The target is the protein GrpE.

Target sequence: MSDEIENEAGNADLEQDATALLNAELEKLTAENAALKEQALRYAAEVENIKRRAEREGNDARAFGIQKFAQSLLGVADVLSRALASVPADVADPAFKNFIAGIDMTEKELAGAFEKNGVKKINPLKGDKFDPNLHQAVMEQPSTDVDGGGVIMVMQAGYELFGRVIRPAMVAVAAKGSAPAPAKNGYDSDDADTGDRIDTQAE

Starting binder sequence: MIEFLESLQDFFENSRKQAEELMEDLEDDDDDDDDEEEKEKILKFLEGMKEAIERMDERVEKLIQKLKAAQS

Folding the sequences together gives this model.
């Protein structure tokens, strides 16, 4: 600030000193105003970043809620399917037959609602290739009909909604009768790994 | 049989409440212009499934009444 040094003495110096002090204070206030404006701009940018993050987090929570709702309806579909699968073939009781028919119609209502509203069933056929994006292997069995790693049967149907898998199909796959020879069984890695002597207890 | 049907109605009620809560959340969150098409798709899904839940609940209720009448 003290950009002006008055080398004069006398009464006129008092007025020049007062003016210099006012100009110094004005310059200081102007700099502080500019600094505050810059700080306000930084806060505005930070607020915008916080707002955008909050919007993203809200969108994620909504997607999770939709998925949980869809999953609860899948639970209903599973219960209905299991009830129908467990029906004895030779029951003649009219009340029981009405009960089962009502369950069957209820299952069909749910399945129709799924199709109408964009819930697509994942239900591979016997012999289809296992797809880790759509399927989950929950059991492995020997098979003479299906190549190793292929789907033998569906234990529980899967579903997707809006192009997103909400539950994979739970499948039984053919046993690995032809699992690839251990890629490193003994050629290489006698020095690197256990392939040379150890895994006698390996499964 | 009636206990099984009543258990289904409990599932339906819980699912209907979930759908209603999600629909309320979507209607309250209208400050996002870019997601208007996605919101509309989700609302149609929730409304469609809520209607299906109500129809299934009505069917199960009728089954319960028929079974009770047959036991009398």
């Amino acid at each position: 600030m003290s950009d002006e040094i008055e080398n004069e003495a006398g009464n006129a110096d008092l007025e020049q000193d007062a003016t210099a002090l006012l100009n110094a204070e004005l310059e200081k206030l102007t700099a502080e105003n500019a600094a505050l404006k810059e700080q306000a701009l930084r806060y505005a940018a930070e607020v915008e970043n916080i707002k955008r993050r909050a919007e993203r987090e809200g969108n994620d929570a909504r997607a999770f809620g939709i998925q949980k709702f869809a999953q609860s309806l899948l639970g209903v579909a599973d219960v209905l399917s299991r009830a129908l699968a467990s029906v004895p073939a030779d029951v003649a009781d009219p009340a029981f037959k009405n009960f089962i028919a009502g369950i069957d119609m209820t299952e069909k209502e749910l399945a129709g609602a799924f199709e109408k509203n964009g819930v697509k069933k994942i239900n591979p056929l016997k012999g289809d290739k296992f797809d880790p994006n759509l399927h989950q292997a929950v059991m492995e069995q020997p098979s003479t009909d299906v190549d190793g790693g292929g789907v033998i049967m569906v234990m529980q149907a899967g579903y997707e909604l809006f192009g997103r898998v909400i539950r994979p199909a739970m499948v039984a796959v053919a046993a690995k009768g032809s699992a690839p020879a251990p890629a490193k069984n003994g050629y290489d890695s006698d020095d690197a790994d256990t392939g040379d002597r150890i895994d006698t207890q390996a499964e | 049989m009636i206990e099984f049907l009543e258990s289904l109605q409990d599932f339906f009620e819980n699912s209907r409440k979930q759908a209603e809560e999600l629909m309320e959340d979507l209607e309250d969150d209208d400050d996002d212009d870019d997601d208007e098409e996605e919101k509309e798709k989700i609302l149609k899904f929730l409304e469609g499934m809520k209607e299906a839940i109500e129809r299934m609940d009505e069917r199960v209720e009728k089954l319960i009444q028929k079974l009770k009448a047959a036991q009398s």

All structures and outcomes here are computed predictions, and none has been tested by experiment.

Problem: What does A19P, in the binder's first helix, do to the starting design?

Solution: It is predicted to weaken binding. A19 rests against the target's F69, whereas the proline variant has no reliable placement on GrpE. Proline lacks a backbone amide hydrogen and probably distorts the helix. The starting design stays.

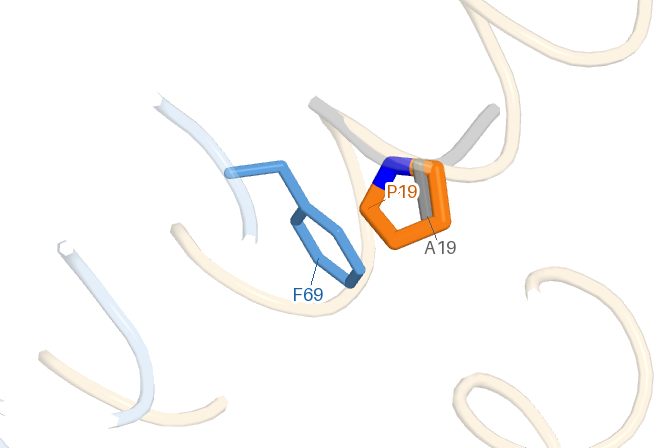
Close-up of A19P by the target's F69, with the old side chain gray, the new one orange and target residues blue. Throughout, dashed lines are the polar contacts of just the one model drawn; some don't hold up in repeat predictions, and the text doesn't count them.

Problem: How does F4M+L46F, one mutation in each binder helix, compare with the starting design?

Solution: Predicted binding weakens, and the variant's position becomes uncertain. F4 lies against the target's V79, F99 and I103, and L46 against its F69. Methionine may fill the first site less well, or phenylalanine may crowd the second. Neither is kept.

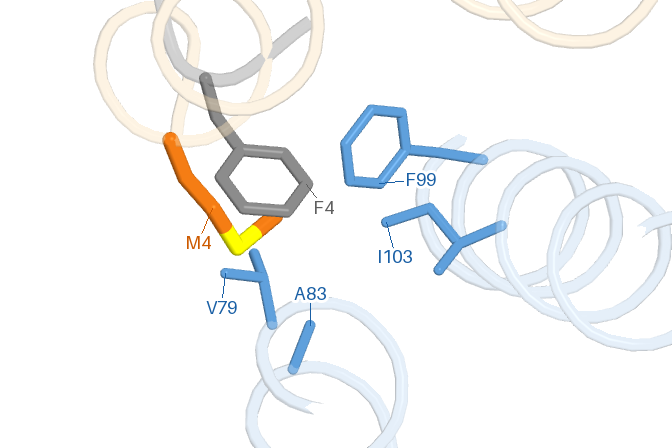
Close-up of F4M with the target's V79, A83, F99 and I103.

Problem: What happens when L26V shortens a side chain late in the first helix?

Solution: The mutation is predicted to strengthen binding. Leucine and valine both lie against the target's R62, whose long stem can accommodate a nonpolar neighbor. The unchanged contact does not explain the gain. This variant becomes the best design so far.

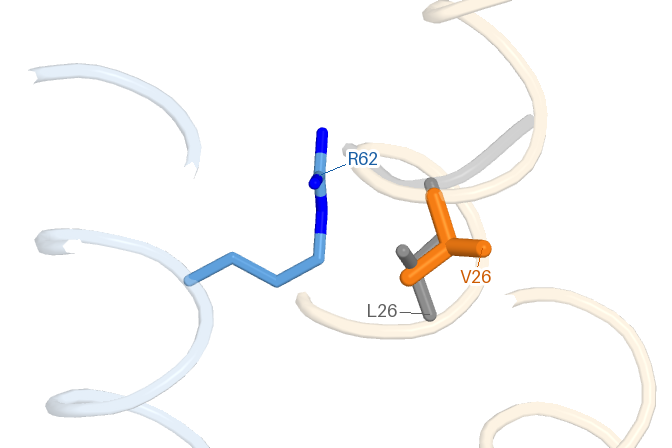
Close-up of L26V beside the target's R62.

Problem: With V26 in place, what comes of Q18D+G48T?

Solution: Binding is predicted to weaken sharply, with no dependable arrangement of the complex. Q18 leans on the target's F69, and G48 only grazes its N117. A short, charged aspartate is plausibly a poor partner for an aromatic ring, though threonine's added bulk could also matter. Both are dropped.

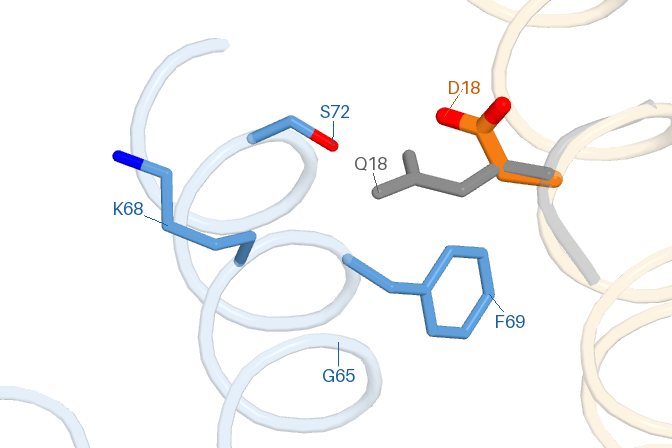
Close-up of Q18D with the target's G65, K68, F69 and S72.

Problem: How does the binder respond to M1I+F45N+L63V?

Solution: The prediction is much weaker binding and no settled placement. M1 meets the target's A95, F96 and F99, while L63 meets its N98, F99 and G102. In the second helix, F45 spans the target's F69, N117, V119, L161 and F162. Putting a small polar asparagine on that largely hydrophobic patch is a likely cost, but it is not tested alone. None is retained.

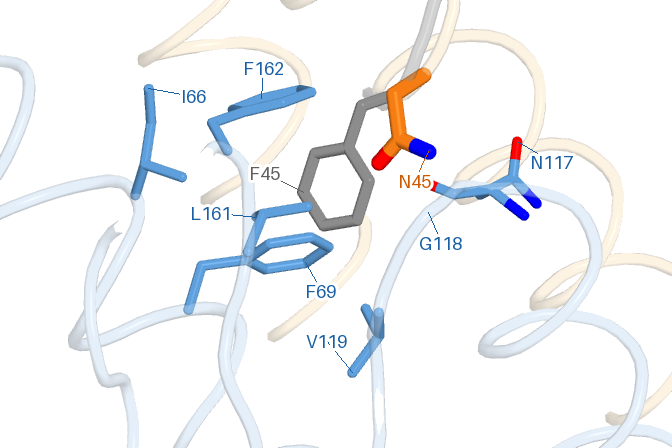
Close-up of F45N among target residues including F69, N117, V119, L161 and F162.

Problem: What is the effect of E37A, which removes a charge from the second helix?

Solution: This is predicted to weaken binding. Neither glutamate nor alanine touches GrpE consistently, yet the binder's distant L63 loses contact with the target's G102. The effect may be indirect, since the local contacts offer no explanation. E37 stays.

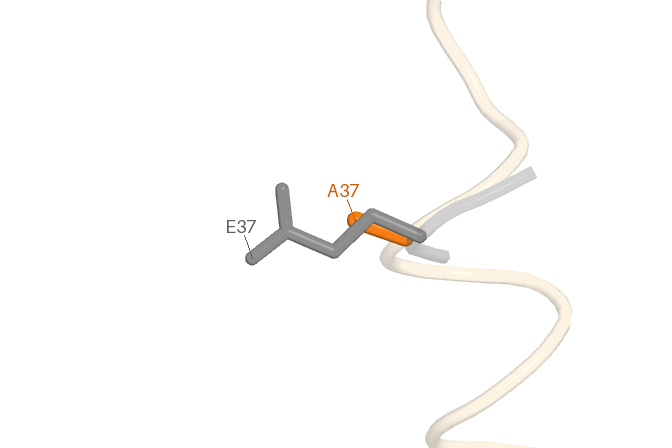
Close-up of E37A, with no target residue near enough to be drawn.

Problem: Where does F11I+G48Y+M56W leave the design?

Solution: Predicted binding weakens greatly, and the variant cannot be placed with confidence. F11 contacts the target's V76, G48 sits at the edge of its N117, and M56 lies against its T106, E109 and L110. Large rings at 48 and 56 may not fit where glycine and flexible methionine do, although no single cause is isolated. All three are discarded.

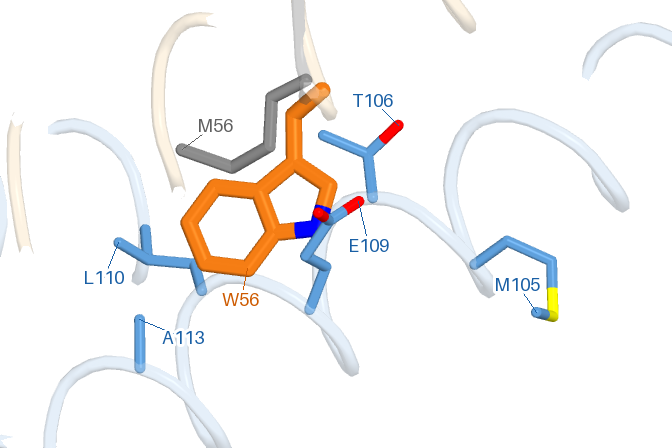
Close-up of M56W with the target's M105, T106, E109, L110 and A113.

Problem: What follows from I53Y+M56F, two neighbors on one face of the second helix?

Solution: The pair is predicted to weaken binding severely, leaving the docking uncertain. I53 normally nestles against the target's F69 and L73, and M56 against its T106, E109 and L110. Both variants with a ring at 56 fare poorly, which suggests limited room, but each carries other mutations. I53 and M56 remain.

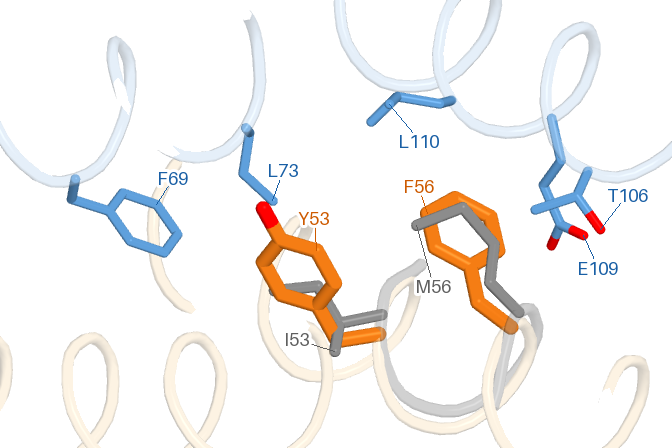
Close-up of I53Y+M56F with the target's F69, L73, T106, E109 and L110.

Problem: How does M1Q+F4Y, at the binder's N-terminus, turn out?

Solution: Far weaker binding is predicted, with no trustworthy pose. M1 covers the target's A95, F96 and F99, and F4 its V79, F99 and I103. Both mutations bring polar groups to this oily surface, where they would probably lack hydrogen-bond partners. The pair is set aside.

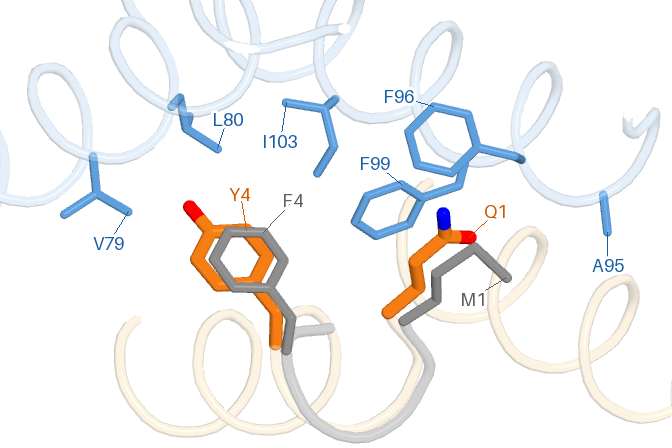
Close-up of M1Q+F4Y with the target's V79, L80, A95, F96, F99 and I103.

Problem: What does R55K, exchanging one positive residue for another in the second helix, change?

Solution: Predicted binding is essentially unchanged. R55 forms a salt bridge with the target's E109, which lysine only brushes, and the binder's L63 loses contact with the target's N98. This bridge therefore seems to contribute little. The best design so far keeps R55.

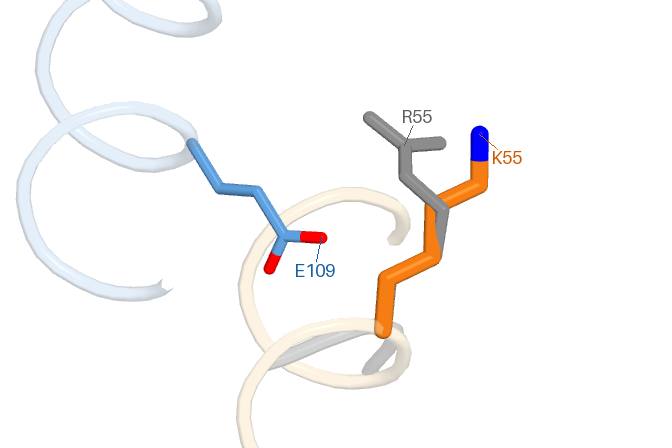
Close-up of R55K near the target's E109.

Problem: How does E3A+L5A+Q18M, all in the first helix, fare?

Solution: Together they are predicted to strengthen binding. Position 3 has no lasting target contact either way, and A5 still meets the target's F99. M18 keeps glutamine's contact with the target's F69 and adds K68, perhaps because its nonpolar chain suits both the ring and the lysine's stem.

Elsewhere, the binder's F4 and F12 gain the target's A83 and V76, respectively, while L63 and L67 lose its N98 and A95. The credit cannot be divided, and all three mutations enter the best design so far.

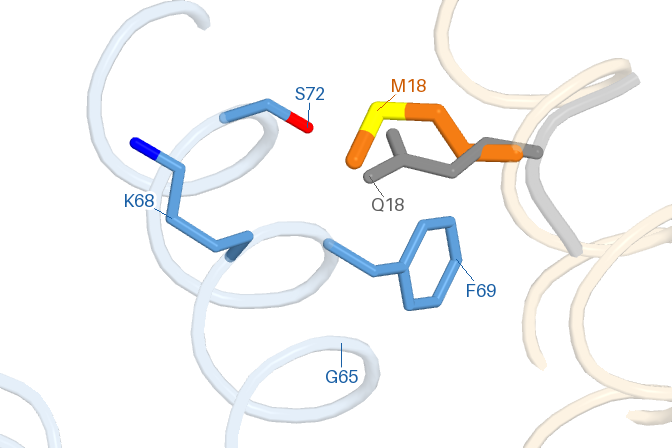
Close-up of Q18M with the target's G65, K68, F69 and S72.

Problem: On this updated binder, what does A19V+F45M do?

Solution: It is predicted to weaken binding substantially, and no clear binding position emerges. Both original residues touch the target's F69, and F45 also reaches its I66, N117, V119, L161 and F162. Branched valine may fit the helix less well than alanine, and methionine may not replace the ring's broad surface. Neither is adopted.

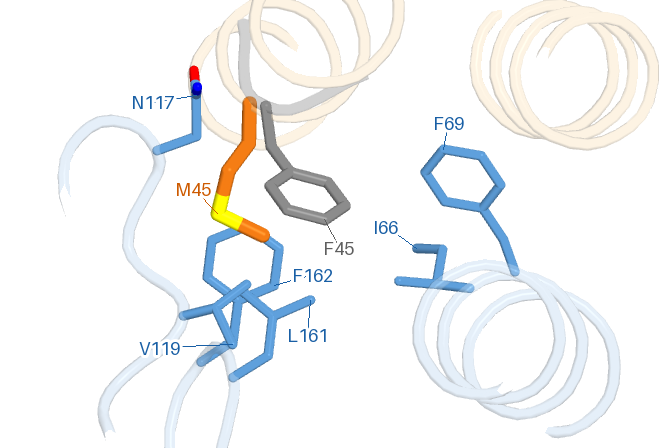
Close-up of F45M with the target's I66, F69, N117, V119, L161 and F162.

Problem: What results from L63F alone, late in the second helix?

Solution: Predicted binding weakens markedly. Leucine sits against the target's F99 and G102, but phenylalanine contacts N98 instead, and the binder's L67 also loses the target's F99. The ring appears unable to occupy leucine's place over the glycine, disturbing nearby packing. L63 stays.

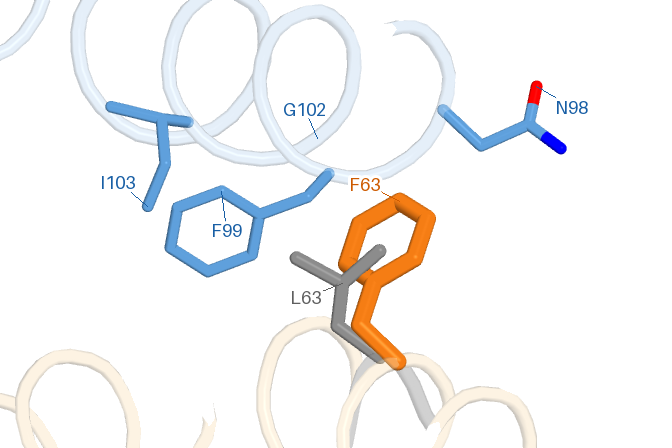
Close-up of L63F with the target's N98, F99, G102 and I103.

Problem: What is the outcome of F11S+K41R, one mutation per helix?

Solution: The combination is predicted to strengthen binding. Serine scarcely reaches the target's V76, which F11 contacts, while arginine lies against the target's F162 as lysine does. The binder's S15 gains contact with the target's F69. Arginine's flat, charged tip may suit the aromatic ring, and F12's earlier contact with the target's V76 may make F11 dispensable. Neither idea is tested separately, and both mutations join the best design so far.

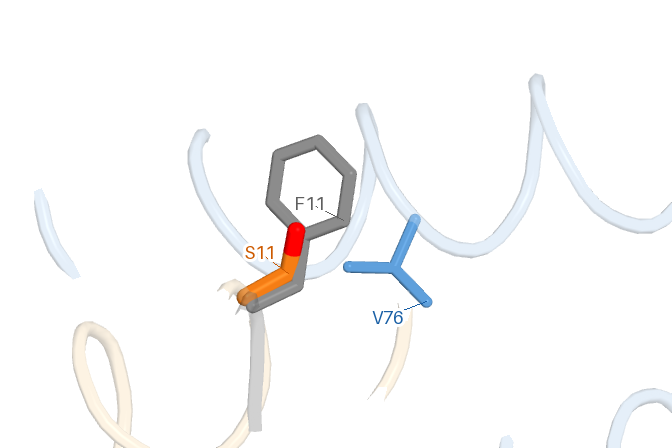
Close-up of F11S beside the target's V76.

Problem: How does S15T+K44R+L67F compare with that design?

Solution: A large weakening of binding is predicted. Like serine, T15 touches the target's F69 and L73 and hydrogen-bonds to its S72. Position 44 still only skims the target's N117, and F67 keeps the target's F99 while adding A95.

The binder's M49 and L63 gain the target's L73 and I103, respectively, but F4 and I53 lose its F99 and F69. Added bulk may shift the helices away from those two rings, though the mutation responsible is unknown. None is carried forward.

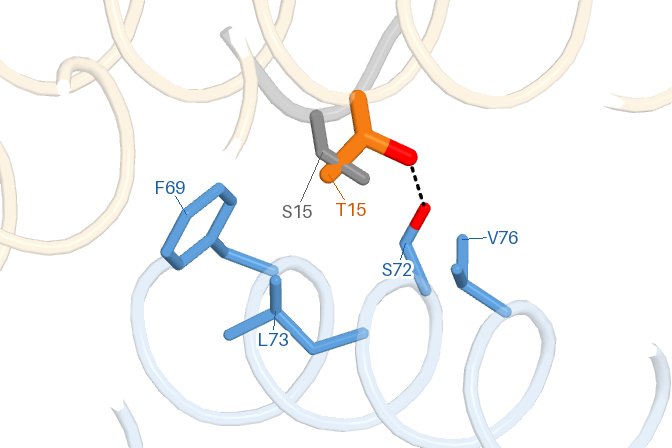
Close-up of S15T with the target's F69, S72, L73 and V76.

The best design overall carries E3A+L5A+F11S+Q18M+L26V+K41R. It has a confidently modelled interface and is predicted to bind far more strongly than the start.

Final binder sequence: MIAFAESLQDSFENSRKMAEELMEDVEDDDDDDDDEEEKERILKFLEGMKEAIERMDERVEKLIQKLKAAQS

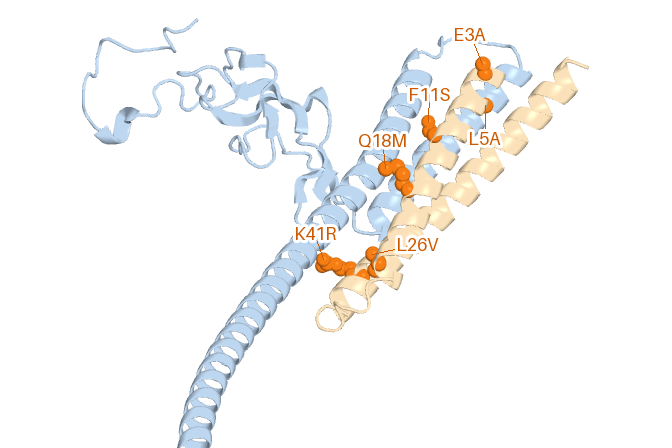
The final complex, with the target pale blue, the binder pale orange and side chains that differ from the start as orange spheres.

For GrpE, the predictions favor two helices covering a mostly hydrophobic surface. The target's F69 is central, surrounded by the binder's S15, M18, A19, F45, L46, M49 and I53. Here the favored pattern is small residues at 15 and 19, nonpolar chains at 18, 46, 49 and 53, and phenylalanine at 45, reaching the target's L161 and F162. Around the target's F99, it is the binder's nonpolar M1, F4, A5, L63 and L67, with flexible M56 farther along against the target's T106 and L110.

Polar contacts complete the modelled interface: the binder's D29 pairs with the target's R62, R59 and the apparently replaceable R55 with its E109, and S15 with its S72. Smaller side chains are accommodated at binder positions 5, 11 and 26.

The predictions argue most directly against proline at binder position 19, phenylalanine at 63 and alanine at 37. Less certainly, because the mutations come in groups, they disfavor replacing F4 or F45, adding bulk at 48, placing rings at 53 or 56, and putting polar groups at the N-terminus or aspartate at 18.